Biochemist: Which surface of the target does this nanobody cover? The target is tail completion protein gp17 from Hyphomicrobiales: MSAISIVRAVLTANAPVTTMVASRIYPIELPQTGPLPAIVLHLSREVDGRHLQGQDQYPVADFITDACGESYAVADAVGEAVKTCLRDYRGTIAGHQVDYVLTDDLDFFDRGQSGTIWRRRQGFTMRYRSSSGQ

The starting nanobody is: QVQLVESGGGLVQAEGSLRLSCLVSGDVFGPYAIGWYRQAPGKQREFVARILSDDDTKYADSVRGRFTISKDNSKKTLYLQMGSLQPEDTAVYYCRLLALGIYWGQGTQVTVSS

Co-folded model of the target and the binder:
Amino acid sequence: MSAISIVRAVLTANAPVTTMVASRIYPIELPQTGPLPAIVLHLSREVDGRHLQGQDQYPVADFITDACGESYAVADAVGEAVKTCLRDYRGTIAGHQVDYVLTDDLDFFDRGQSGTIWRRRQGFTMRYRSSSGQ
Amino acid sequence: QVQLVESGGGLVQAEGSLRLSCLVSGDVFGPYAIGWYRQAPGKQREFVARILSDDDTKYADSVRGRFTISKDNSKKTLYLQMGSLQPEDTAVYYCRLLALGIYWGQGTQVTVSS
């Protein structure tokens, strides 16, 4: 189970996000022909927590969200919905306990690789653990 | 491989000044954001200031007017000039870069005594 799958589950459960992008939340890259707006998720780094009884119970993941739209305003609005959904999130989802999600307030806008879309890129840190043993 | 190394922390008296540095090793292409965060014992990490590749800046309310963020592209170095330091500014200060990936430094301790 990757951190990206957990982040996708959190976003998919949030009505403000899904009202804008429906299920268009993709790992790594946009589909070549899919509609906008959409969200792309990247895992930048994941570090396992050290633990006397095991590993992977307390991973910390740095991840990136790209809010993609046909205009600056759309990318901004989707990005804000993502930030609001994820900032300070805590809860159980997809068989995991998310202890926290922190925004780093390091975001910026650019044009995508093709130059035809607007992108708001934001970074986050998530600490989570498996719900096993409950 | 991009790496961030902070330096310049130390012990300083209240109302004093320090300048933190963050050396960025490796190549960073395209737009980016780079900034400073701090974490005091028992507290969550908090945003301090950031600067974009186009030099746009943002500061936390608690440091606005006292701290100045800047960068020197030729030296690949980010700076935080901290003035009018107070005991509440005591924390480990971290450099963080958002570009193609997310990178953190190891942190540098700042201690402000009364």

Structural biologist: It covers several strands and an adjoining loop, where the target's hydrophobic I64, L106 and F108 lie among aspartates. Numbering is sequential along each chain, with no antibody scheme. All structures and outcomes here are computed predictions, and none comes from an assay.

Biochemist: Say we engineer P31->R + R96->L into the binder. Predicted gain, loss, or no real change in binding?

Structural biologist: A large predicted loss, with no reliable pose. In CDR1, P31 rests against the target's F108 and D110. In CDR3, R96 forms salt bridges with target D62 and D104 and a hydrogen bond to T125. Leucine can do neither, though the two mutations can't be judged separately.

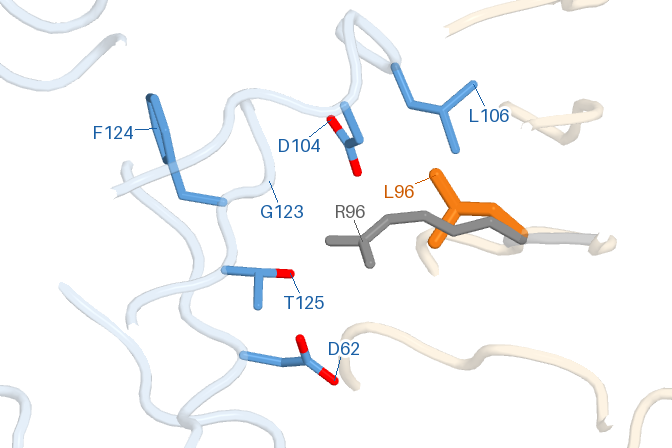
R96->L overlaid on the earlier pose near target D62, D104 and T125, with the old side chain gray, the new one orange and target residues blue. Only one of the repeated predictions is pictured each time, with dashes for its possible hydrogen bonds; only those that persist from model to model count as bonds in the text.

Biochemist: Is the D55->G variant predicted to hold the target more tightly?

Structural biologist: Seemingly not; its modelled grip loosens greatly and its placement becomes uncertain. D55, in CDR2, has no lasting target contact, so contacts don't explain this. Glycine might make the loop too flexible.

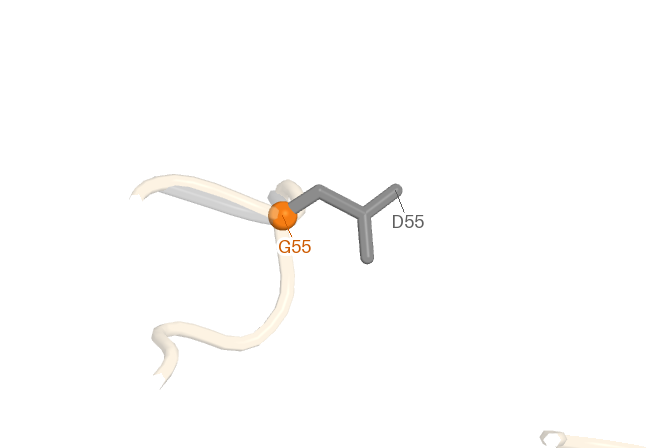
D55->G overlaid on the earlier pose, with no target residue close enough to draw.

Biochemist: Tell me plainly whether A33->F should help or harm binding.

Structural biologist: It harms predicted binding badly. CDR1's A33 sits against the target's L106, and with phenylalanine no convincing complex emerges. The space probably fits a methyl group but not a ring.

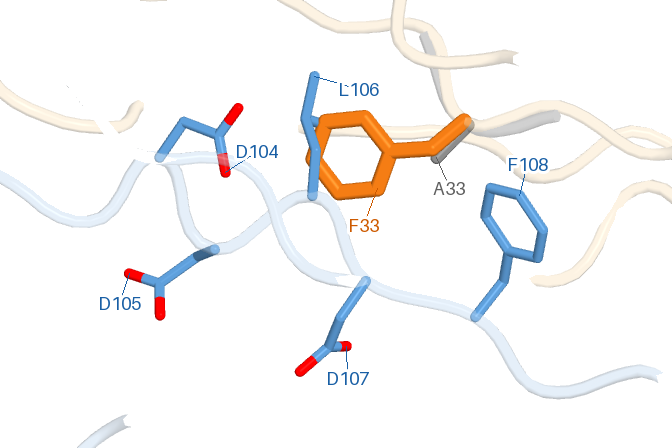
A33->F overlaid on the earlier pose, beside target L106 and F108.

Biochemist: Does I34->V retain less predicted affinity than the baseline?

Structural biologist: Yes, it is computed to retain less, and the pose becomes doubtful. I34, in CDR1, only grazes target L106. Valine is one carbon smaller and may support the loop less well, but the contacts say little.

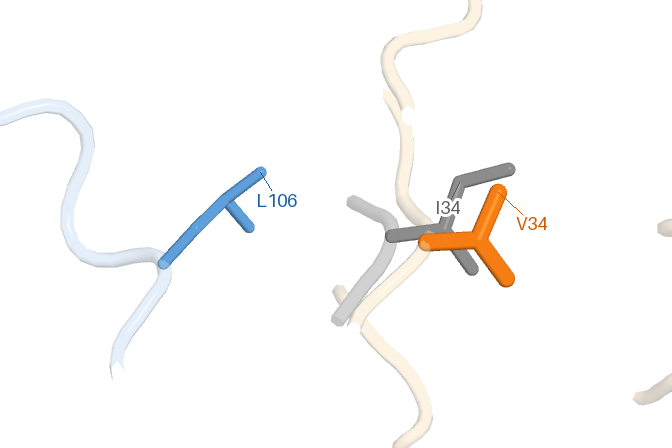
I34->V near target L106.

Biochemist: In short, what is the expected effect of R96->K?

Structural biologist: It is expected to enhance binding, and becomes the baseline. Lysine keeps the salt bridge to target D104 and the packing on D104 and L106, while giving up arginine's bonds to D62 and T125. Perhaps the slimmer cation fits more easily; the lost contacts alone don't explain a gain.

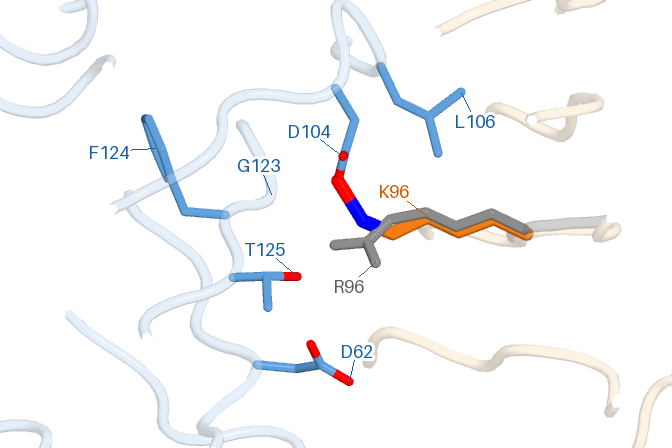
R96->K among target D62, D104, L106 and T125.

Biochemist: Does K96->R + L100->M reduce predicted affinity?

Structural biologist: Yes, sharply, and no dependable pose remains. The pair replaces the lysine bridging to target D104 and CDR3's L100, whose backbone bonds to target R121. This variant is just the starting design with methionine at 100, so methionine probably contributes to losing the pose.

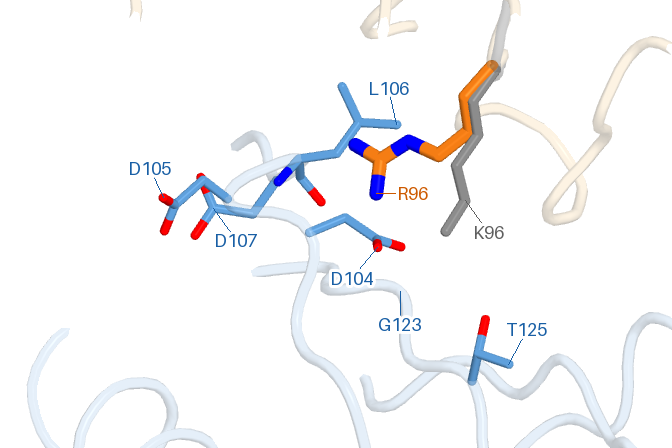
K96->R overlaid on the earlier pose, near target D104, L106 and T125.

Biochemist: Suppose we introduce Y32->N + K58->Y. Gain, loss, or no change in modelled binding?

Structural biologist: A heavy modelled loss, without a trustworthy pose. In the baseline, CDR1's Y32 brushes target F108 and CDR2's K58 brushes D105. Removing a ring near the former or a positive charge near the latter could matter, but such light contacts can't tell us which.

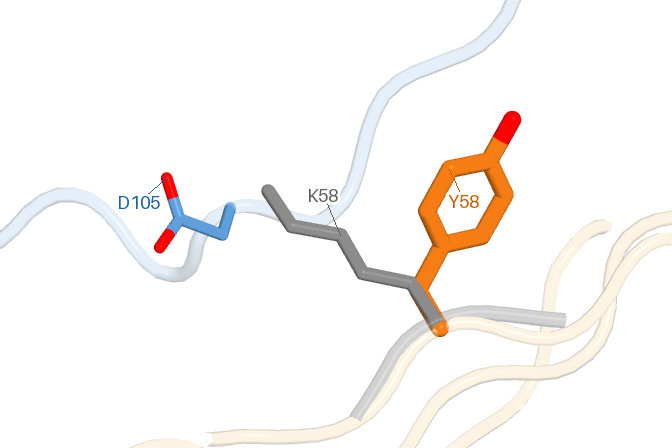
K58->Y overlaid on the earlier pose, near target D105.

Biochemist: Would K96->P grip more tightly in the prediction?

Structural biologist: Seemingly not; its predicted grip is far looser, with no clear docking position. Proline can't replace lysine's salt bridge to target D104 or its reach to L106, and may distort the base of CDR3.

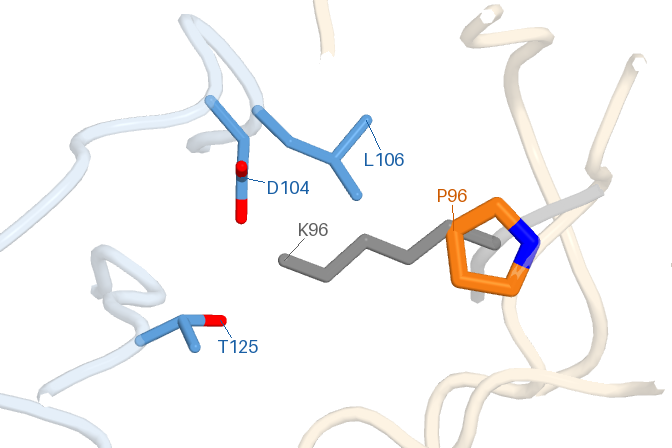
K96->P overlaid on the earlier pose, near target D104, L106 and T125.

Biochemist: Is L52->K predicted to help or harm?

Structural biologist: It helps predicted binding and joins K96 in the baseline. CDR2's L52 only skims target D107 and F108. Lysine forms a salt bridge with D107 and a hydrogen bond to its backbone, and the binder's L98 now packs against D107 too. A positive side chain appears to make better use of this acidic spot.

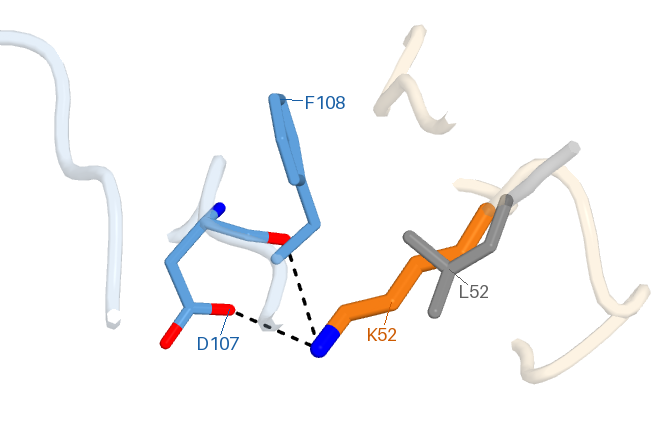
L52->K beside target D107 and F108.

Biochemist: Is F29->S expected to retain less affinity than that baseline?

Structural biologist: Yes, the prediction is weaker. Neither side chain at this CDR1 position keeps a contact with the target, so the interface offers no explanation. The ring may help hold the loop in shape.

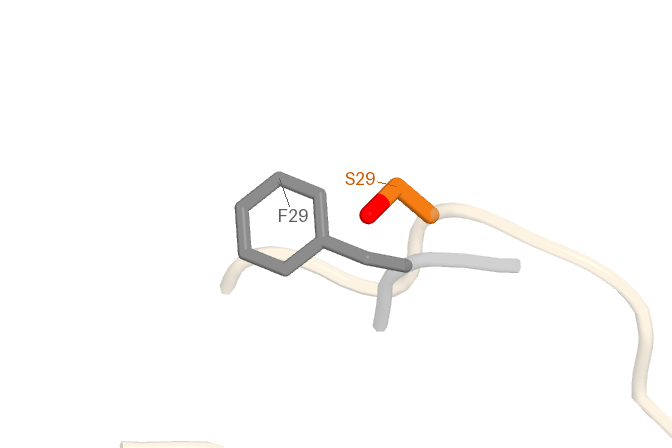
F29->S, with no target residue near enough to show.

Biochemist: Briefly, what should G35->L + L98->E do to binding?

Structural biologist: They are expected to diminish it greatly, leaving the pose unresolved. CDR1's G35 just reaches target L106, while CDR3's L98 nestles among target I64, L106, D107, F108, R121 and Q122. Leucine at 35 may crowd the interface, and glutamate at 98 would put a charge in a greasy patch. Either could be responsible.

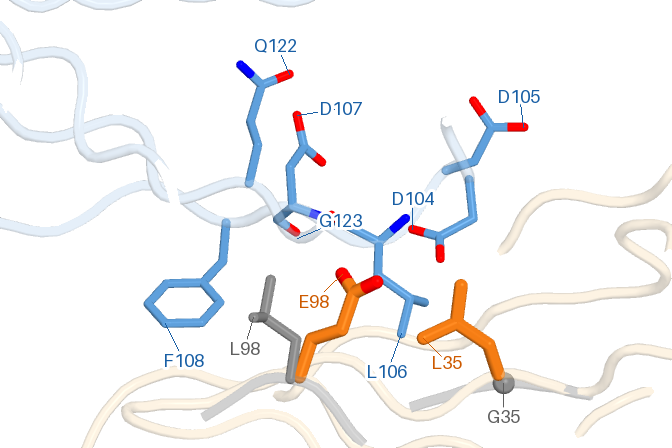
G35->L + L98->E overlaid on the earlier pose, near target L106, D107 and F108.

Biochemist: Does K52->N + I102->Q lower the computed affinity?

Structural biologist: Yes, by a wide margin. N52 loses the salt bridge and hydrogen bond to target D107, and the binder's L98 stops packing there. In CDR3, I102 has a backbone bond to target S44 and packs on S44, D62, I64 and G123. Glutamine bonds to S44 and the backbone of F63, but packs only on S44 and I64. The new polar contacts apparently don't offset the combined losses.

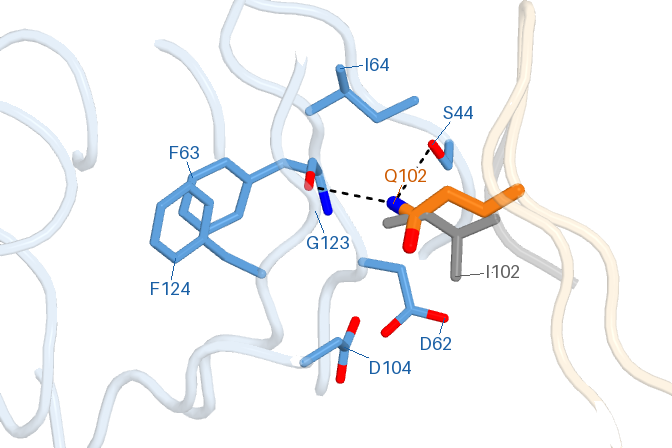
I102->Q among target S44, D62, F63 and I64.

Biochemist: Say we put in P31->E + L100->S. Predicted gain, loss, or no real change?

Structural biologist: A predicted gain, and both enter the baseline. E31 packs on target F108 and D110 as proline does, and S100 keeps the backbone bond to target R121. Those unchanged contacts don't explain the improvement, and neither mutation can take the credit alone.

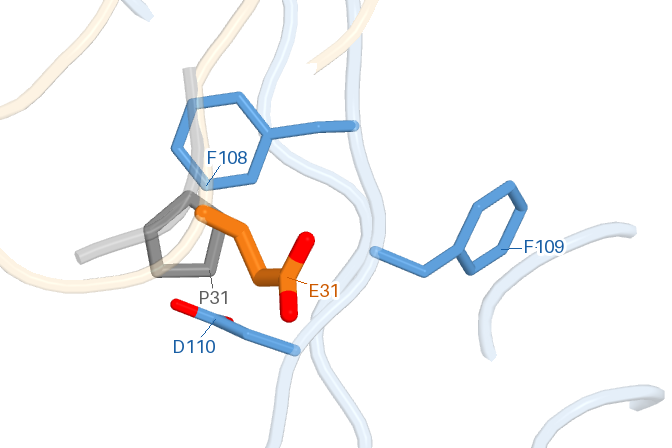
P31->E beside target F108, F109 and D110.

Biochemist: Does the L98->F variant hold on more tightly, as modelled?

Structural biologist: Seemingly not; the modelled hold is much weaker, and no credible pose appears. Phenylalanine is hydrophobic too, but it is probably too large and rigid for leucine's niche among target I64, L106 and F108.

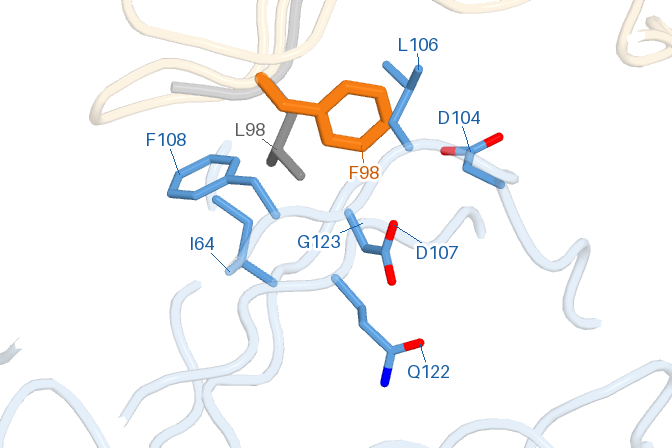
L98->F overlaid on the earlier pose, among target I64, L106 and F108.

Biochemist: Plainly, does A33->W help or harm predicted binding?

Structural biologist: It harms it severely in the prediction, and the pose is uncertain. Tryptophan is even bulkier than the phenylalanine tried here, which supports the idea that alanine's contact with target L106 leaves little room.

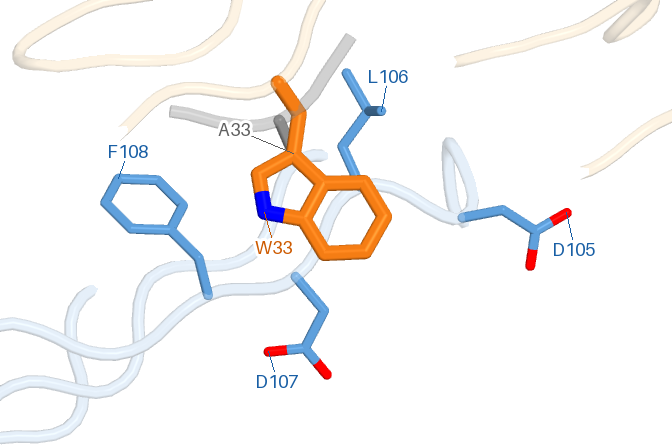
A33->W near target D105, L106, D107 and F108.

Biochemist: Which design comes out best across the rounds?

Structural biologist: The one carrying P31->E + L52->K + R96->K + L100->S. Its predicted binding is far better than the start's, and its interface is modelled with confidence: QVQLVESGGGLVQAEGSLRLSCLVSGDVFGEYAIGWYRQAPGKQREFVARIKSDDDTKYADSVRGRFTISKDNSKKTLYLQMGSLQPEDTAVYYCKLLASGIYWGQGTQVTVSS

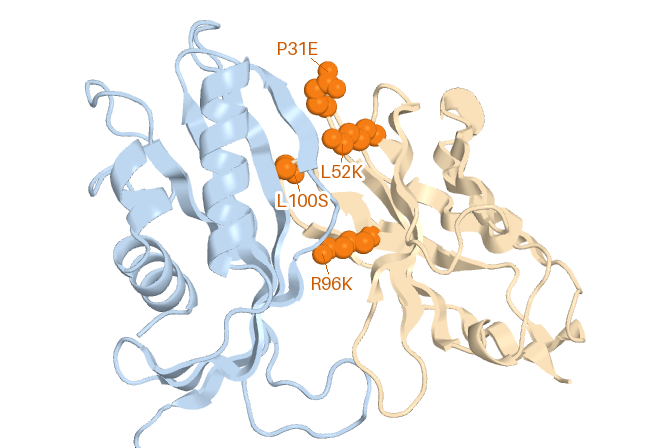
The final complex, with the target pale blue, the binder pale orange and side chains that differ from the start as orange spheres.

Biochemist: So what does this target want from a binder?

Structural biologist: The predictions favor positive side chains facing its aspartates: binder K96 for D104 and K52 for D107, with K58 also bridging to D105 in the final model. They favor a close hydrophobic fit around target I64, L106 and F108, with leucine at binder position 98 and a small alanine at 33.

The binder's A99 and S100 make backbone bonds to target R121, and I102 makes one to S44 while packing on I64. Binder E31 covers target F108 and D110, though glutamate is favored only together with S100. From the framework, Y37 and F47 rest on the target's D104–L106 loop, and the binder's W104 contacts target R45 and D62.

The predictions argue against aromatic rings at binder positions 33 and 98, and against giving up the positive charge at 52 or 96. They also favor keeping F29, I34 and D55, which hardly meet the target yet all cost predicted binding with the replacements tried.